Engineer: The target is a fungal specific transcription factor from leotiomyceta, possibly just one domain: MASYISPVLPTGTSVDPRAVAFFDTFYRTSDTPTAHGQYAKLFLPDATLIMASKKAAGFDQILALRQGMWAAVAARSHTVSKIFPFGSDSNEFMLYGTVKYTSKTGQDSSKEWAAHAELVEDASGELKLPFYQVYLDTAAPAS

The starting binder is a 79-residue minibinder: GDPSEEDLRAAREAFERLKRRKGKRPGELTAEKLERLWEAARDDPDALVRIGRAMGVIDLLESPDPEEREWARRVRDGQ

Predicted complex (target, then binder):
């Protein structure tokens, strides 16, 4: 399957290819309108998700926040511009990019976003998010 | 376009203000983490401006210090 994201990576700091693959899945899943459970399962069961001013802790709240993000939105498409680790071999990252979305009333928008993510392996060896925070000026459902 | 010197100055100020903040929250951006992030992006002024503006808006708009909130509003507005 072709890559969903094509981020520019820093030249002087190594980024784990498994992390890039995780974010490819994450934003592909994020932009899939019906993939609510799949989205929530990318987080650890006790993870924290902060979407601008909204905070969700744990699977049920993350699922509910995810569902609410789509209430007024028909389509979303993330572009991930760059990924920066917090030092070589770090499991923490700052990402930024843009997101295009269309409201259910047909209005198009584009927003800039940044995100702070932590990745860890779960018991099965799969990468998951214990923490994900989106930095936006508004509480819009853009990310 | 390339960021202006004013935009870069604002980004540096945002990083410095965030390094001095004390607070408790999940995923707190400590001074050490902010230094590592700056070093990872040091040759990319557009990234520094984008990241600094985003972080400055969110973390400092809710600061208990009114001076920090006013500074953050100016960063949000591109001043």
């Amino acid at each position: 399957m072709a890559s969903y994201i094509s981020p520019v990576l820093p030249t002087g700091t190594s980024v784990d290819p498994r992390a890039v693959a995780f974010f490819d899945t994450f934003y592909r899943t994020s932009d899939t309108p019906t993939a609510h459970g799949q989205y929530a399962k990318l987080f650890l069961p006790d993870a924290t998700l902060i979407m601008a001013s909204k905070k969700a802790a744990g699977f049920d709240q993350i699922l509910a926040l995810r569902q609410g993000m789509w209430a007024a939105v028909a389509a979303r498409s993330h572009t991930v511009s760059k990924i920066f680790p917090f030092g070589s071999d770090s499991n923490e990252f700052m990402l930024y990019g843009t997101v295009k979305y269309t409201s259910k009333t047909g209005q198009d928008s584009s927003k800039e976003w940044a995100a702070h993510a932590e990745l860890v392996e779960d018991a099965s060896g799969e990468l998951k998010l214990p923490f994900y925070q989106v930095y936006l000026d508004t509480a819009a459902p853009a990310s | 376009g390339d960021p202006s010197e004013e935009d870069l100055r604002a980004a540096r100020e945002a990083f410095e203000r965030l390094k001095r903040r004390k607070g408790k929250r999940p995923g707190e951006l400590t001074a050490e983490k902010l230094e590592r992030l700056w070093e990872a992006a040091r040759d990319d002024p557009d990234a520094l401006v984008r990241i600094g503006r985003a972080m400055g808006v969110i973390d400092l708009l809710e600061s208990p210090d009114p001076e920090e909130r006013e500074w953050a509003r100016r960063v949000r507005d591109g001043q």

Where do they meet?

Analyst: The binder's second and third helices lie across target strands bearing Phe84, Met94, Tyr96 and Tyr135, with Phe86 on an adjoining loop and charged Lys82, Glu92 and Glu112 nearby. All structures and outcomes here are computed, not measured.

Engineer: Step one changes Met55 to Ile in helix 3, where methionine packs on target Met94 and Tyr135. Is that a stronger or weaker candidate?

Analyst: Stronger, the predictions suggest, so it becomes the reference. Isoleucine only grazes Met94, but binder Ala40 gains target Thr13 and binder Arg50 hydrogen-bonds to the target's Trp113 backbone. Perhaps the shorter side chain lets the helices settle.

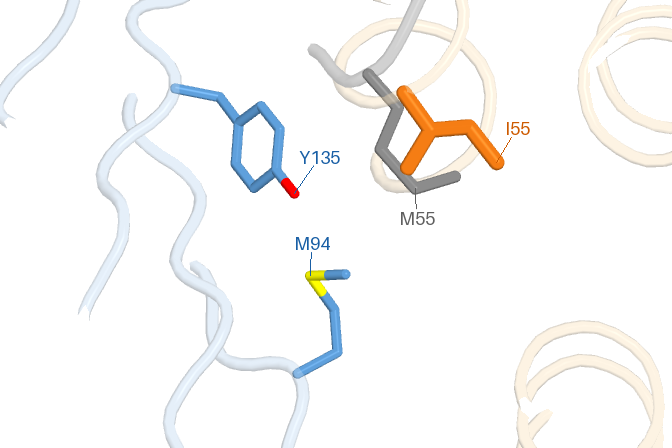
Met55 to Ile beside Met94 and Tyr135, with the old side chain gray, the new orange and target residues blue. In every panel, a dashed line is a polar contact in that particular model; a bond that most other predictions lack is treated as absent in the text.

Engineer: Ile51 rests on target Phe84, Met94 and Tyr96. Does binding rise after Ile51 to Met?

Analyst: No, predicted binding falls. Methionine keeps both rings but loses Met94; branched isoleucine probably fills this hydrophobic patch better.

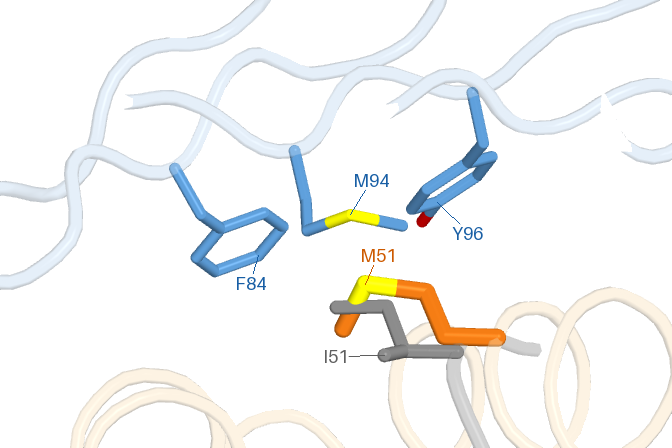
Ile51 to Met beside target Phe84, Met94 and Tyr96.

Engineer: Next come Arg50 to Val, Arg53 to Asn and Leu60 to Ala. Both arginines pair with target Glu112, and Arg50 also contacts Tyr96 and the Gly97 and Trp113 backbones. Leu60 has no steady contact. What would you anticipate?

Analyst: A large predicted decline, with a shifted pose. Both salt bridges and Arg50's hydrogen bonds vanish, a plausible cause, though the mutations cannot be judged separately.

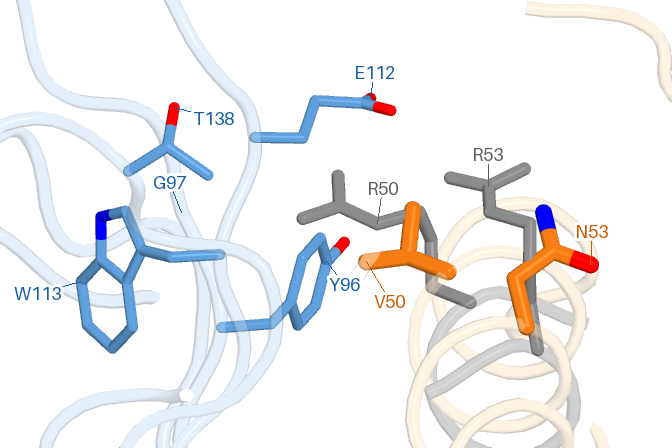
Arg50 to Val and Arg53 to Asn near target Tyr96, Glu112 and Trp113.

Engineer: Would Arg36 to Lys, Leu37 to Phe and Arg50 to Gln strengthen the grip? Arg36 and Leu37, in helix 2, touch target Phe86, and Leu37 also meets Met94.

Analyst: No, the modelled grip weakens. Lys36 keeps its contact and Phe37 adds target Phe84. Gln50 retains the backbone hydrogen bonds but cannot form the salt bridge, which may contribute.

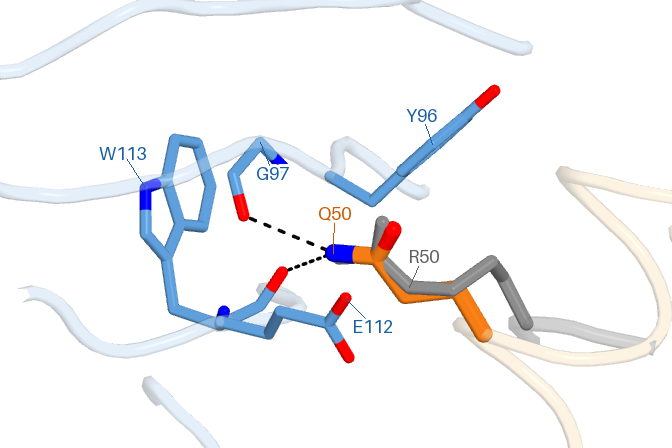
Arg50 to Gln near target Tyr96, Gly97, Glu112 and Trp113.

Engineer: Ala40, in helix 2, sits against target Thr13 and Phe84. Is Ala40 to Leu a stronger or weaker candidate?

Analyst: Weaker, by prediction. Leucine leaves Phe84 and only brushes Thr13, Pro85 and Gly87, suggesting little room there.

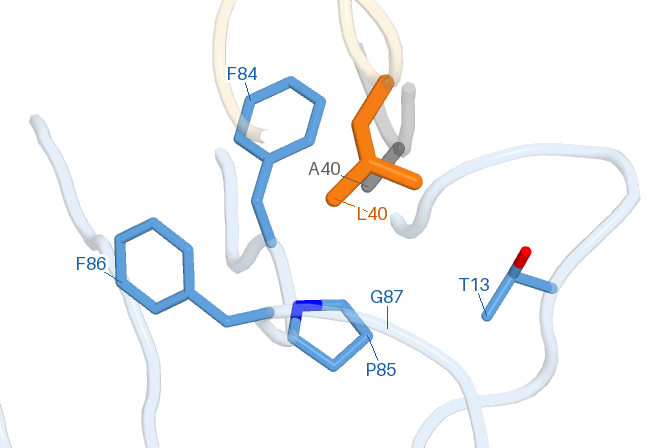
Ala40 to Leu near target Thr13, Phe84, Pro85 and Gly87.

Engineer: Does binding rise with Leu37 to Phe, Arg50 to Pro and Gly78 to Val? The first two hold the contacts already described; Gly78, near the binder's end, holds none steadily.

Analyst: No, it is predicted to fall sharply. Phe37 again adds target Phe84, but Pro50 keeps only Tyr96. Proline removes the polar links and may strain helix 3, though it is not tested alone.

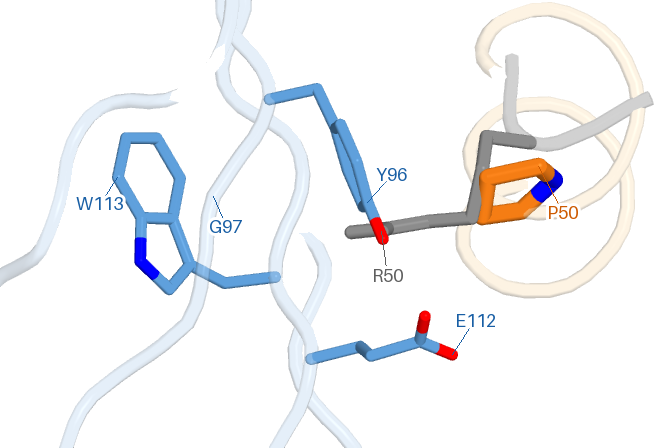
Arg50 to Pro near target Tyr96, Gly97, Glu112 and Trp113.

Engineer: Lys33, in helix 2, packs on target Phe86 and forms a salt bridge with Glu92. What would you expect from Lys33 to Leu?

Analyst: A steep decline in predicted binding. Leucine touches both residues but leaves Glu92 without that positive partner, the likely cost.

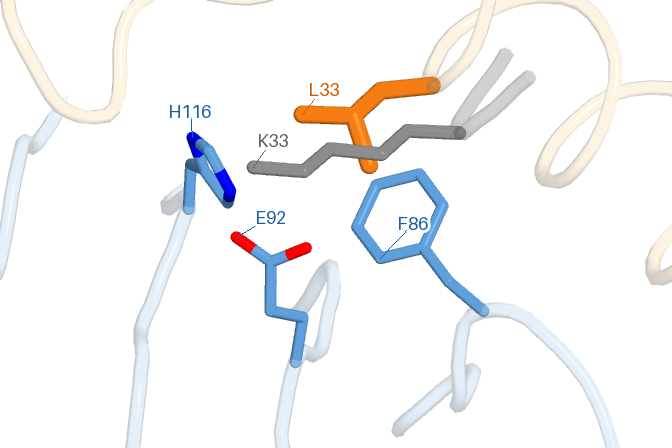
Lys33 to Leu near target Phe86, Glu92 and His116.

Engineer: Ala54, in helix 3, just reaches target Ala114 and Tyr135. Would Ala54 to Leu tighten the grip?

Analyst: Yes, it greatly strengthens predicted binding and becomes the reference. Leucine packs against target Tyr96, Glu112, Trp113, Ala114, Tyr135 and Leu136. It apparently fills space that alanine leaves empty, outweighing some lost Arg50 contacts on the binder.

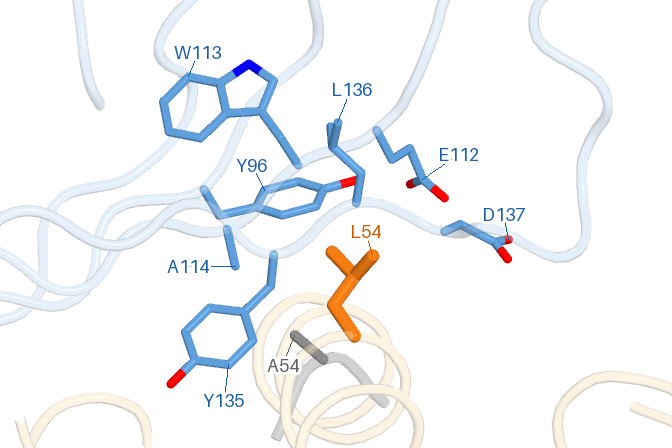
Ala54 to Leu among target Tyr96, Trp113, Ala114, Tyr135 and Leu136.

Engineer: Now Asp44 to Tyr, Ile55 to Trp and Asp59 to Leu. Loop residue Asp44 pairs with target Lys82 and touches Phe84, Ile55 now packs on Met94 and Tyr135, and Asp59 grazes Tyr135. Stronger or weaker?

Analyst: Weaker, in the model. Tyr44 adds target Val8, Trp55 adds Phe86 and Leu59 packs on Tyr135. However, the Lys82 salt bridge goes and helix 2 loses contacts, so the combined bulk may unseat it.

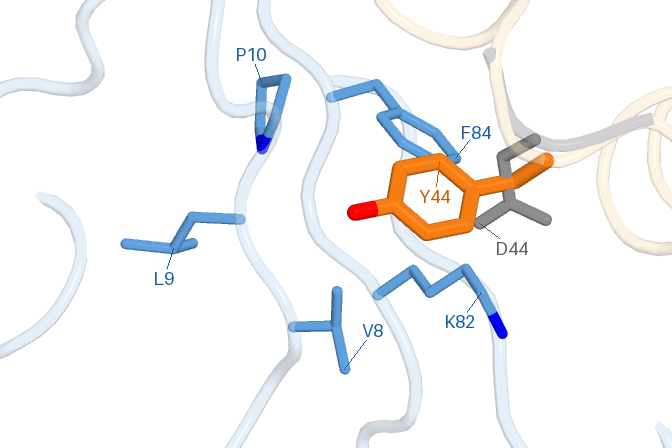
Asp44 to Tyr near target Val8, Lys82 and Phe84.

Engineer: Does binding rise after Ala10 to Arg, Ala14 to Ile and Ile58 to Ser? The alanines, in helix 1, have no steady target contact; Ile58 packs on target Tyr135 and Leu136.

Analyst: Yes, predicted binding rises, and all three enter the reference. Ser58 keeps only Tyr135, binder Val57 gains target Asp137, and the helix 1 positions stay off the interface. These contacts neither explain the gain nor single out a mutation.

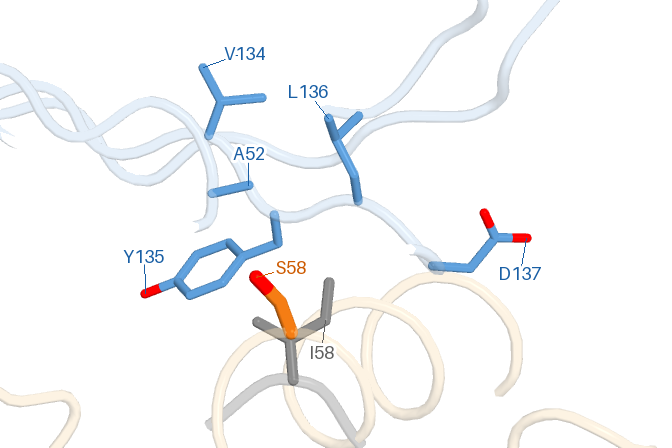
Ile58 to Ser near target Tyr135, Leu136 and Asp137.

Engineer: What would you anticipate from Leu37 to Phe, Ile51 to Arg and Ser58 to Met? Leu37 and Ile51 share target Phe84 and Met94, and touch Phe86 and Tyr96 respectively; Ser58 meets Tyr135.

Analyst: A major predicted decline. Met58 adds target Leu136 and Asp137, but Phe37 loses Phe86, and Arg51 abandons Phe84 and Met94 to pair with Glu112. Stripping that hydrophobic patch plausibly hurts, though all three change together.

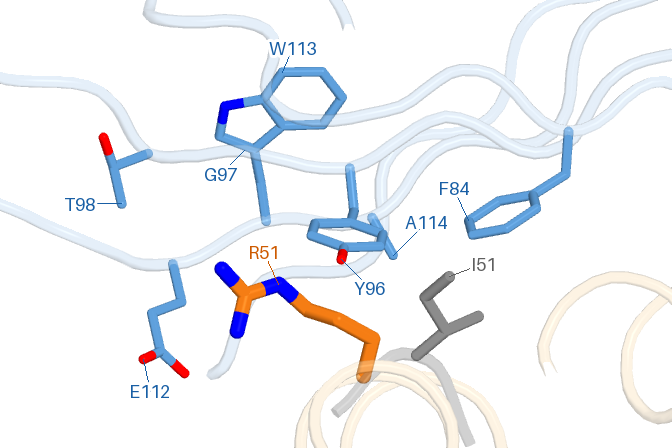
Ile51 to Arg near target Phe84, Tyr96 and Glu112.

Engineer: Glu62, in a loop, skims target Ala139. Would Glu62 to Leu strengthen the grip?

Analyst: No, predicted binding stays roughly level, and the reference stands. Leucine finds no steady partner, so the position seems peripheral.

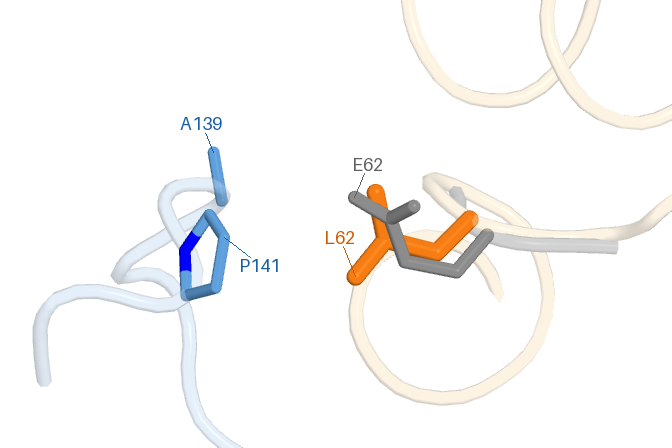
Glu62 to Leu near target Ala139 and Pro141.

Engineer: Loop residue Leu29 nestles against target Phe86, Met94, His116 and Tyr135. Is Leu29 to Arg a stronger or weaker candidate?

Analyst: Weaker, it seems from the predictions. Arginine makes no lasting contact, and binder Gly27 and Lys33 lose their polar links. A charge probably suits this largely nonpolar spot poorly.

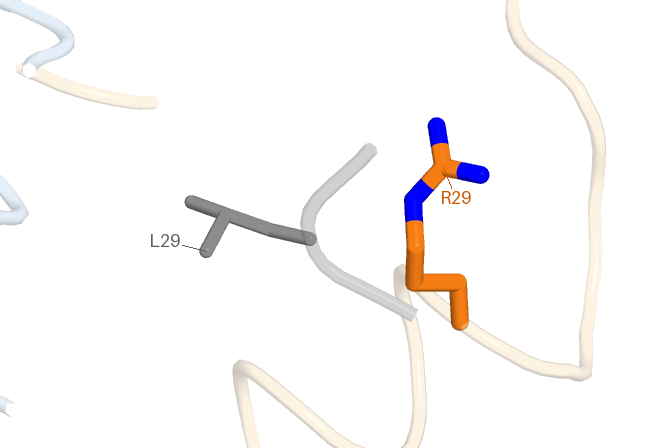
Leu29 to Arg, with the old binder laid onto the new pose and no target residue close enough to draw.

Engineer: Lys33 still contacts target Phe86 and pairs with Glu92. Does binding rise after Lys33 to Val?

Analyst: No, modelled binding drops sharply. Valine keeps Phe86 but, like leucine, forfeits the salt bridge, again suggesting that the charge matters.

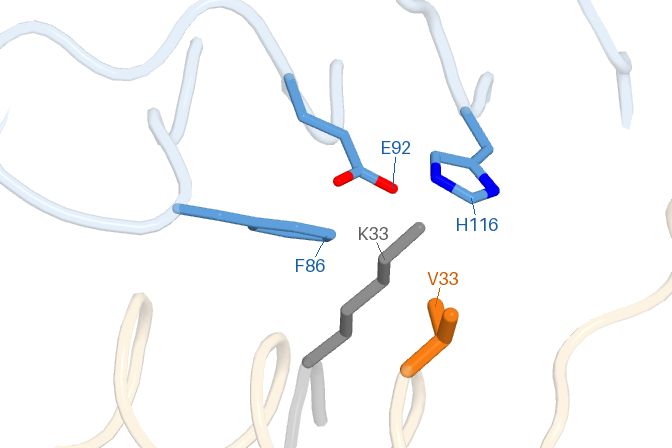
Lys33 to Val near target Phe86, Glu92 and His116.

Engineer: Ala47, in helix 3, touches target Phe84. What would you expect from Ala47 to Met?

Analyst: Essentially no predicted change, so alanine stays. Methionine adds target Lys82 and Tyr96; perhaps the cost of ordering its flexible chain offsets that.

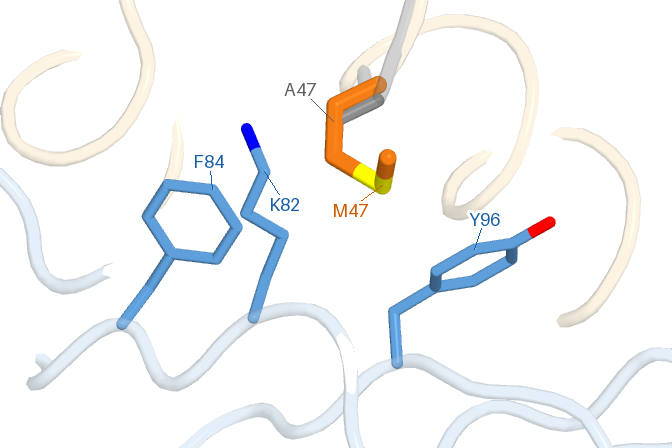
Ala47 to Met near target Lys82, Phe84 and Tyr96.

Engineer: Loop residue Gly27 hydrogen-bonds through its backbone to target His116. Would Gly27 to Met strengthen the grip?

Analyst: No, predicted binding stays about where it was, and glycine remains. The bond disappears, but binder Glu28 gains target Phe131 and binder Lys33 packs on Glu92, possibly compensating.

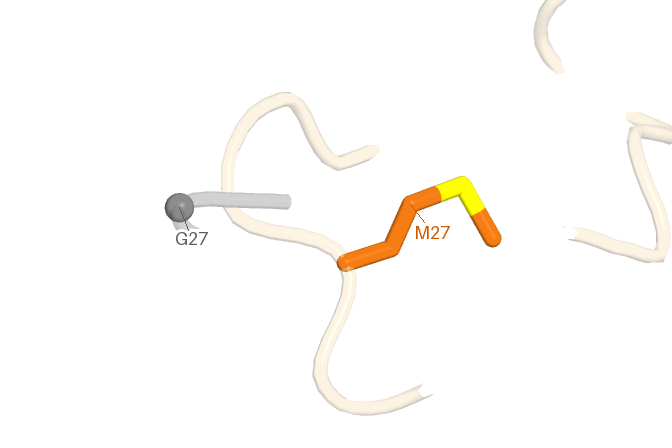
Gly27 to Met, with the old binder laid onto the new pose and no target residue close enough to draw.

Engineer: Which design comes out best?

Analyst: The step ten reference, carrying Ala10 to Arg, Ala14 to Ile, Ala54 to Leu, Met55 to Ile and Ile58 to Ser. It is predicted to bind far better than the start, with a confidently modelled interface: GDPSEEDLRRAREIFERLKRRKGKRPGELTAEKLERLWEAARDDPDALVRIGRLIGVSDLLESPDPEEREWARRVRDGQ

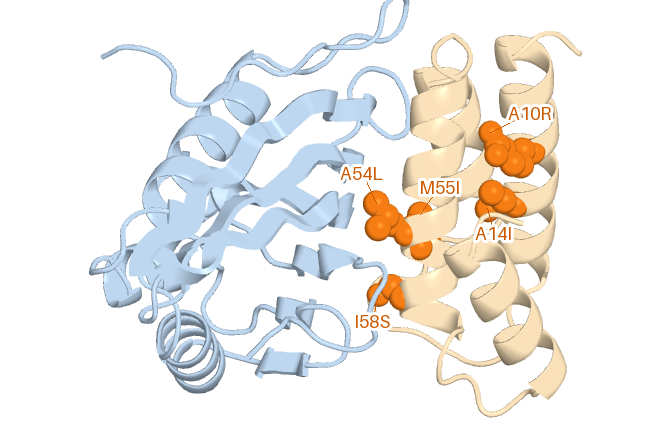
The final complex, with the target pale blue, the binder pale orange and side chains that differ from the start as orange spheres.

Engineer: So what does this target want from a binder?

Analyst: The predictions favor well-fitted aliphatic side chains on its hydrophobic face. Binder Leu29, Leu37 and Ile51 cover the patch around target Phe84, Phe86 and Met94, while Leu54 fills the space by Tyr96 and Ala114. Position 55 does better with isoleucine than methionine, and position 40 with alanine than leucine.

They also favor complementary charges around that patch, most clearly binder Lys33 opposite target Glu92. Binder Arg50 and Arg53 facing Glu112, and Asp44 facing Lys82, look worth keeping, though that evidence comes from combined mutations. The predictions argue against trading those salt bridges for nonpolar contact or putting arginine into the hydrophobic patch, and the extra bulk tried at 27, 47 and 62 brings no expected gain.